# Sixteen questions about a nanobody on a ferredoxin

The target is a ferredoxin from Thermoprotei, one of a family of small electron-carrying proteins that hold iron-sulfur clusters.

Target sequence: MVKYKVSIDKDTCIGDGICISICPEVFEFDDEGKARIVEKYREEGKEYTGLVDASGELEDCLNQSEAMCPTQAIKLFKLE

The binder is a nanobody, numbered sequentially along the chain shown.

Starting design: QVQLVESGGGLVQAGGSLRLSCTASGRIDSIYVVAWFRQAPGKERDRVSAITWRGGITWYHDSVKGRFTISRDNAKNTVYLQMNSLKPEDTAVYYCAATVILDYSPAKPPEYWGQGTQVTVSS

In silico complex, binder last:
């Protein structure tokens, strides 16, 4: 189990939905059609920052989301 | 390559309904998201709705929420936009677009666009 801080730079997000397609457990569309963190993983009072304890398939899709984001709007920070 | 062909546009009275179709061919296994856009004369092209190719997760612009429904028929590789309670403000050329990821992650993934289909809503 690895703890991640996940952040989304809404300004660079183009709303293409790729991370949502790859990792729907963590990402969803916001009202503008850009990516946001699902409520389950949000830091208190934040929509675009979350904490995810991940292993297996969840860890894989998180890393794929960061790697495949075309504008690099998604950043993962491994906390331990 | 991915090719997209739209159909289903036409002239309809306000309050009426139309269903647009977007049929994909080619490298469809590389499609991640399909979206519908619309462009009225003299206006910018705006995104109306989107659906993830896998999982069927949808998004709607506020101006169409509750009236439009996006869906996918897996067997036909077709994405639909059901448009109900149409208003003259919905008059536009409607385009479908697919966002594709190839075997590597380019800085910007390629988007493929259909030719567009005209929707005209008379009052």
């Amino acid at each position: 189990m690895v703890k991640y801080k996940v952040s989304i730079d809404k300004d660079t997000c183009i709303g293409d939905g790729i991370c949502i397609s790859i990792c729907p457990e963590v990402f969803e569309f916001d009202d503008e059609g850009k990516a946001r963190i699902v409520e389950k993983y949000r830091e208190e009072g934040k929509e675009y920052t979350g904490l995810v304890d991940a292993s297996g398939e969840l860890e894989d899709c998180l890393n794929q989301s960061e790697a495949m984001c075309p504008t690099q709007a998604i950043k993962l920070f491994k906390l331990e | 390559q991915v090719q997209l062909v739209e159909s289903g546009g036409g002239l309809v009275q306000a309050g009426g309904s139309l269903r647009l179709s977007c049929t994909a061919s080619g490298r469809i296994d590389s499609i991640y998201v399909v979206a519908w856009f619309r462009q009225a004369p003299g206006k910018e092209r705006d995104r109306v709705s989107a659906i993830t190719w896998r999982g069927g997760i949808t998004w709607y612009h506020d101006s169409v929420k509750g009236r439009f429904t996006i869906s996918r028929d897996n067997a036909k590789n077709t994405v639909y936009l059901q448009m109900n309670s149409l208003k003259p403000e919905d008059t536009a050329v409607y385009y479908c677009a697919a966002t594709v990821i190839l075997d590597y992650s380019p800085a910007k993934p390629p988007e493929y666009w259909g030719q567009g289909t005209q929707v005209t809503v008379s009052s």

Structures and outcomes alike are computed: every effect below is read from a structure prediction model's interface score, and no experiment has confirmed any of them.

How does the starting design sit? In CDR1, Y32 packs on target S21 and I22 and hydrogen-bonds to S21 through its own backbone, while V33 rests on G17. In CDR2, T52 and I57 cover I20, with I57 reaching P24 and F29, and W59 lies on F29, E32 and G33. In CDR3, T99 and I101 meet I18, I101 also touches M68, and P109 covers P70. From the framework, the R47 side chain bonds to the backbone of G15 and G33. This design is the first baseline.

## 1. V33Y, I57M and I101R

What if three apolar contacts change at once? V33 touches target G17, I57 packs on I20, P24 and F29, and I101 packs on I18 and M68.

Prediction: the mutant is a much poorer predicted binder, and the baseline stays. The model settles on no reliable placement, so there are no new contacts to read. Arginine's charge may suit apolar I18 and M68 badly, but the three mutations cannot be separated.

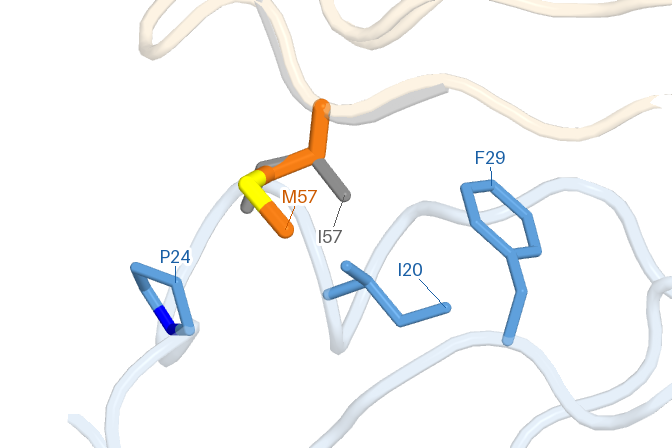
I57M near target I20, P24 and F29, laid onto the earlier design's pose, with the old side chain gray, the new one orange and the target blue. Dashes in these pictures mark polar contacts in a single prediction; a bond that most other predictions lack is treated as absent in the text.

## 2. A50G

Does one methyl group matter at the base of CDR2? A50 makes only slight contact with target F29.

Prediction: A50G is computed to be strongly unfavorable, and the baseline is unchanged. The pose is no longer trustworthy. So small a contact does not explain so large an effect; glycine's extra flexibility may contribute.

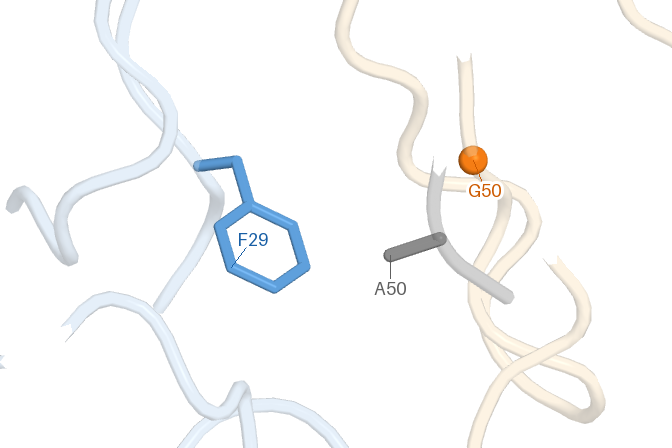
A50G in CDR2, with target F29.

## 3. V33T, K108R and P109I

Can CDR1 and the end of CDR3 change together? V33 packs on target G17, P109 packs on P70, and K108 only grazes P70.

Prediction: this mutant is predicted to diminish binding greatly, so the baseline is kept. Without a dependable pose, the contacts cannot say which mutation matters.

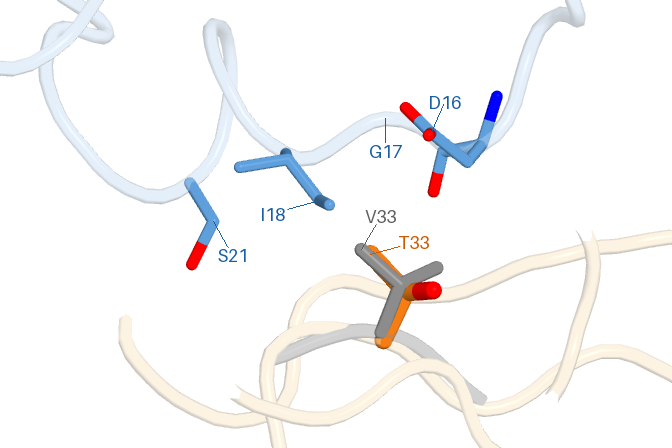
V33T near target D16, G17, I18 and S21, laid onto the earlier design's pose.

## 4. W53M

What does a large aromatic residue contribute if it touches nothing? W53, in CDR2, has no steady contact with the target.

Prediction: W53M is computed to be neutral, and the baseline stays. M53 only brushes target S21, while neighboring T52 now also packs on F29. A tryptophan without a steady contact probably has little to lose.

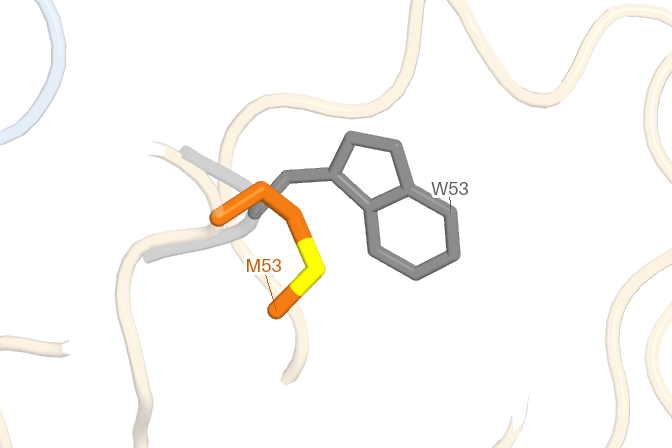
W53M in CDR2, where no target residue is close enough to be drawn.

## 5. T52Y and I57F

Would two aromatic rings fill the CDR2 contact better? T52 packs on target I20 and S21, and I57 on I20, P24 and F29.

Prediction: the mutant is a far poorer predicted binder, leaving the baseline in place. No placement can be relied on. Both new side chains are larger, so crowding is a plausible reason, though not a demonstrated one.

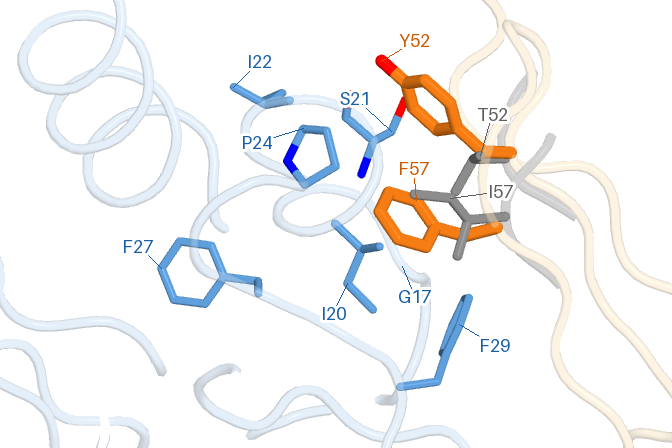
T52Y and I57F near target I20, S21, P24 and F29, laid onto the earlier design's pose.

## 6. T52S and S105Y

What if CDR2 gets a smaller residue and CDR3 a larger one? T52 packs on target I20 and S21; S105 lightly touches A67 and M68.

Prediction: the pair is computed to be highly unfavorable, and the baseline holds. The model again gives no pose to trust. Serine offers less apolar surface than threonine, and tyrosine may be too bulky; the pair cannot tell these apart.

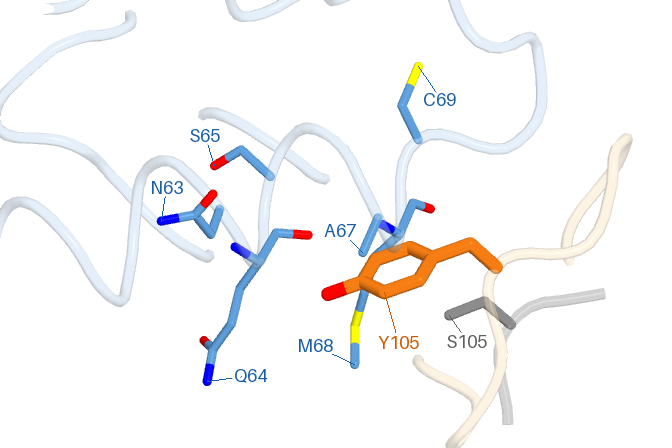
S105Y near target Q64, A67 and M68, laid onto the earlier design's pose.

## 7. W53M, I57D and T99K

Can charged residues serve at this interface? W53 has no steady contact, I57 packs on target I20, P24 and F29, and T99 packs on I18.

Prediction: the mutant is a better predicted binder and becomes the baseline. The D57 side chain bonds to the backbone of F29, K99 packs on D16 as well as I18, and M53 hydrogen-bonds to S21 through its own backbone. P109 leaves P70. Lysine's positive charge probably suits acidic D16. W53M was neutral alone, but credit within the trio remains unassigned.

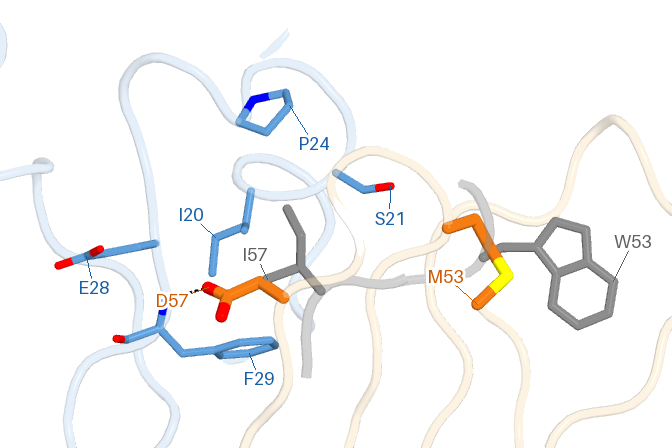
W53M and I57D near target I20, S21, P24, E28 and F29.

## 8. P109L

What does a longer, more flexible apolar side chain do late in CDR3? In the current baseline, P109 packs on target I18.

Prediction: P109L is predicted to boost binding, and this mutant is the new baseline. L109 packs on M68 and P70 instead. Leucine likely suits these two apolar neighbors, and as the only mutation here it accounts for the gain.

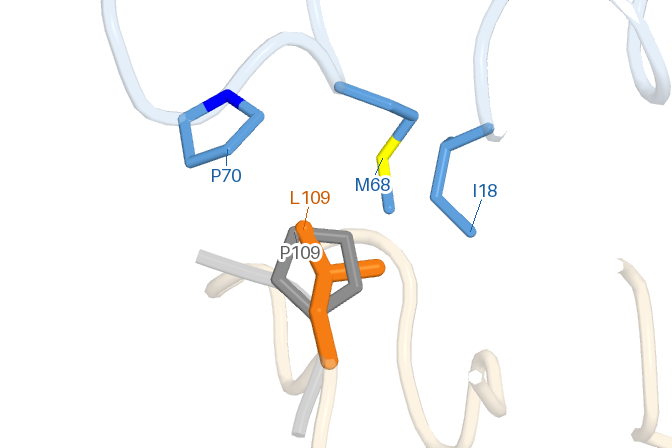
P109L near target I18, M68 and P70.

## 9. Y32F, V33S and D57A

How much polarity can be moved around? Y32 packs on target S21 and I22 and bonds to S21 through its backbone. V33 packs on G17 and I18. D57 packs on E28 and F29, and its side chain bonds to the F29 backbone.

Prediction: the mutant is computed to be far less favorable, so the baseline remains. F32 keeps its backbone bond and packs on I18 and S21, and the S33 side chain bonds to the backbone of D16. A57 still packs on F29, but alanine cannot replace aspartate's side-chain bond, which is a likely part of the loss.

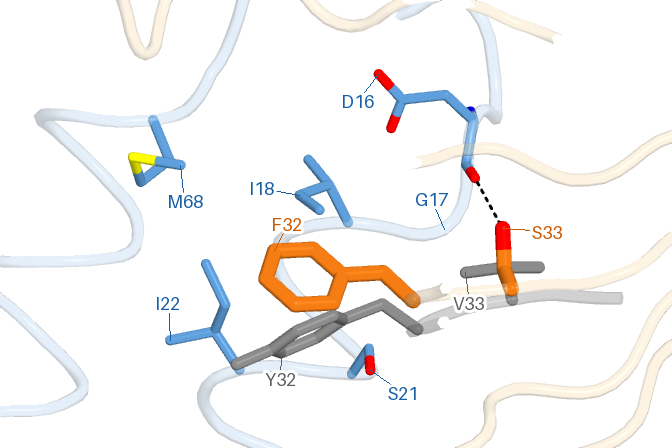
Y32F and V33S near target D16, G17, I18, S21 and I22.

## 10. V33T, K99F and L109V

Can an aromatic ring stand in for lysine in CDR3? K99 packs on target D16 and I18, V33 on G17 and I18, and L109 on M68 and P70.

Prediction: binding is predicted to diminish sharply, and the baseline stands. The T33 side chain bonds to the D16 backbone and Y32 gains a hydrogen bond to D16, yet F99 keeps only D16 and V109 has no steady contact. Phenylalanine lacks the charge to pair with D16, and valine is shorter than leucine; either may matter.

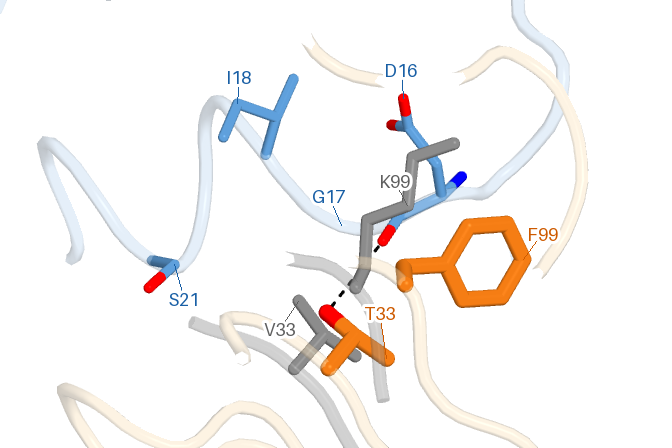
V33T and K99F near target D16, G17, I18 and S21.

## 11. T52M

Is more apolar reach useful at the center of CDR2? T52 packs on target I20, S21 and F29.

Prediction: T52M is a poorer predicted binder, and the baseline is retained. M52 keeps all three contacts and adds G17. Nearby, however, Y32 loses its backbone bond to S21 and its packing on I22, while its side chain bonds to the backbone of D16. The longer methionine may displace its neighbor.

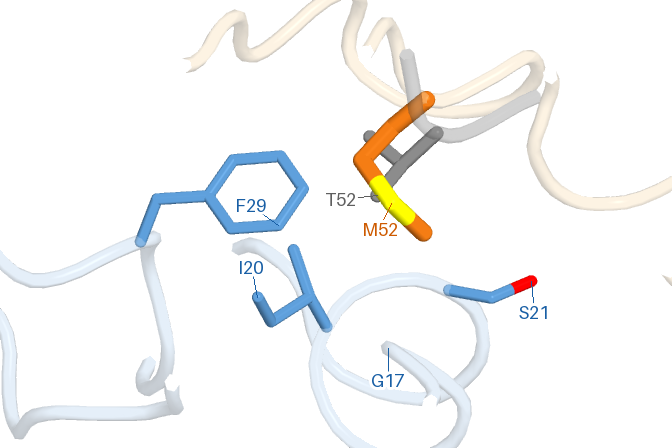
T52M near target G17, I20, S21 and F29.

## 12. V33H, W59Y and D103M

Can tyrosine do tryptophan's work in CDR2? W59 packs on target F29, E32 and G33, and its side chain bonds to the D31 backbone. V33 packs on G17 and I18; D103 barely meets M68.

Prediction: the mutant is computed to be very unfavorable, with no change of baseline. Y59 keeps the packing but not the bond to D31, H33 bonds through its side chain to the D16 backbone, and M103 makes no steady contact. The lost W59 bond is one plausible cause among three mutations.

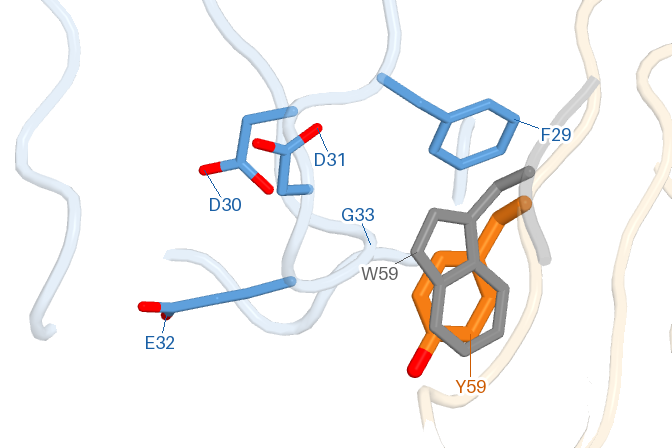
W59Y near target F29, D30, D31, E32 and G33.

## 13. T52S, G55R and L109F

Is there room for arginine at the tip of CDR2? G55 slightly touches target P24, T52 packs on I20, S21 and F29, and L109 packs on M68 and P70.

Prediction: this is a much poorer predicted binder, and the baseline persists. The predicted placement is too uncertain to read. Arginine is far larger than glycine and may not fit, but the other two mutations could equally be responsible.

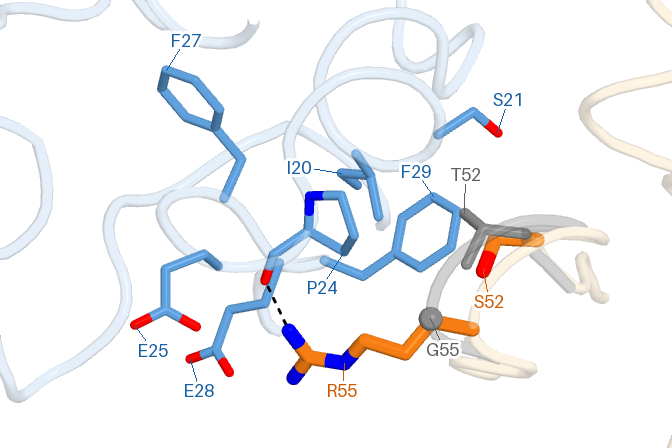
T52S and G55R near target I20, S21, P24, E28 and F29.

## 14. V33T, D57S and L109V

Will smaller polar residues hold the same contacts? V33 packs on target G17 and I18, D57 packs on E28 and F29 and bonds to the F29 backbone, and L109 packs on M68 and P70.

Prediction: the mutant is predicted to diminish binding heavily, so the baseline survives. S57 keeps its bond and its F29 packing but leaves E28, T33 bonds to the D16 backbone, and V109 only grazes I18 and M68. Valine's shorter side chain may cost contact, though no single mutation can be blamed.

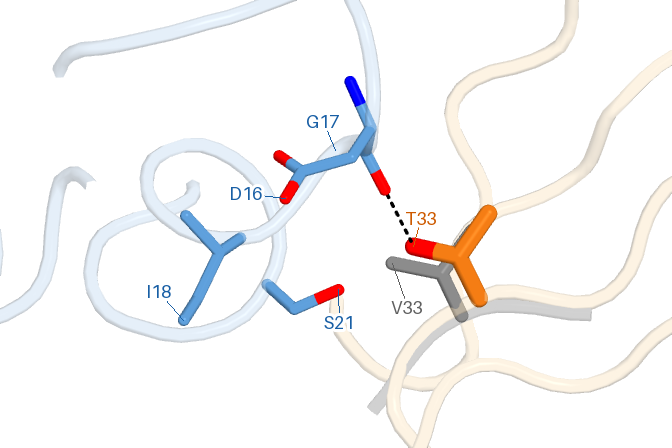
V33T near target D16, G17, I18 and S21.

## 15. Y32M and P110E

Does CDR1 need its aromatic ring? Y32 packs on target S21 and I22 and bonds to S21 through its backbone; P110, late in CDR3, has no steady contact.

Prediction: the mutant is a better predicted binder and takes over as the baseline. M32 keeps the backbone bond and both packing contacts and adds I18. Methionine's flexible apolar side chain probably suits I18 and I22. E110 still touches nothing, but its share cannot be ruled out.

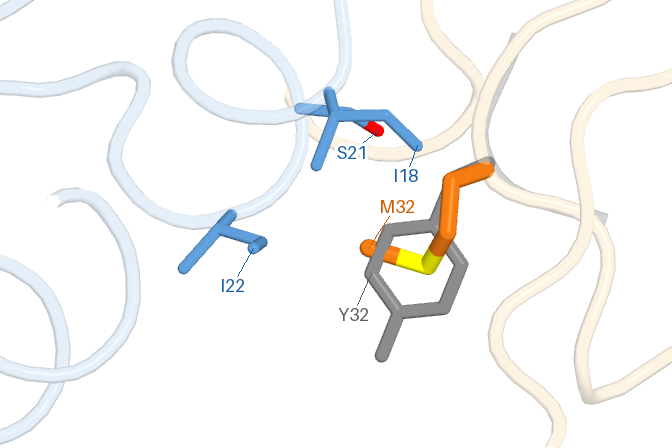
Y32M near target I18, S21 and I22.

## 16. D57H and D103F

Can histidine replace aspartate in CDR2? D57 packs on target E28 and F29, and its side chain bonds to the F29 backbone. D103 barely touches M68.

Prediction: the pair is computed to be strongly unfavorable, and the baseline is not replaced. H57 packs on I20 and P24 instead, F103 finds no steady contact, and the backbone bonds from M53 and R54 to S21 disappear. Loss of the D57 bond is a likely contributor.

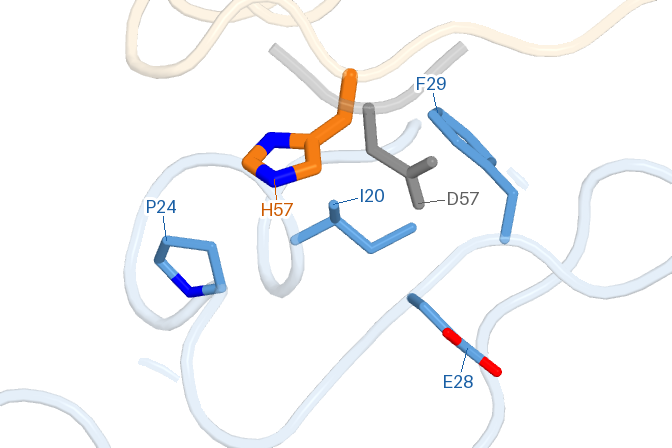
D57H near target I20, P24, E28 and F29.

## Which design is best, and what does this target want?

The best design is the mutant from question 15. It carries Y32M, W53M, I57D, T99K, P109L and P110E, and is a far better predicted binder than the start.

Final design: QVQLVESGGGLVQAGGSLRLSCTASGRIDSIMVVAWFRQAPGKERDRVSAITMRGGDTWYHDSVKGRFTISRDNAKNTVYLQMNSLKPEDTAVYYCAAKVILDYSPAKLEEYWGQGTQVTVSS

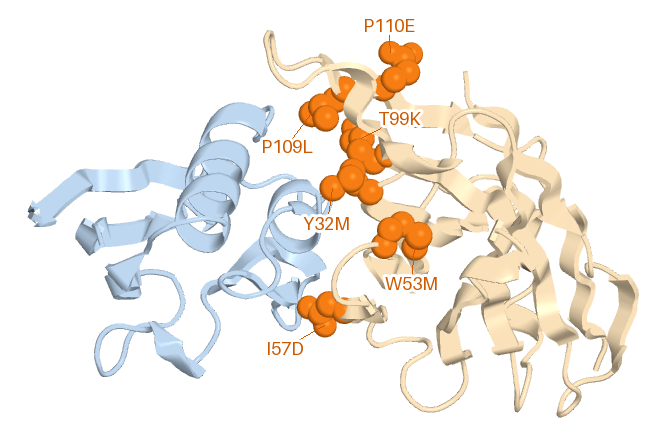
The whole final complex, with the target pale blue, the binder pale orange and the side chains that differ from the start as orange spheres.

Which positions carry the interface? CDR1 and CDR2 cover target residues G17 to S21 and F29, and CDR3 covers I18 and M68 to P70. The predictions favor a flexible apolar residue at 32, though M32 was only tried with P110E. At 33, valine outlasts tyrosine, threonine, serine and histidine, always in company; a new bond to D16 never rescued a mutant.

In CDR2, the clearest advice is to keep A50 and T52: A50G and T52M each fail alone. Position 53 tolerates change. At 57, aspartate with its bond to the F29 backbone looks best, and W59 is worth keeping, though neither was tested alone.

In CDR3, lysine at 99 suits acidic D16, and leucine at 109 suits M68 and P70, the latter shown on its own. The predictions advise caution with arginine at 101 or 55 and extra bulk at 105, with the doubt that each was tried only in combination. Whether any of these designs really binds remains unknown.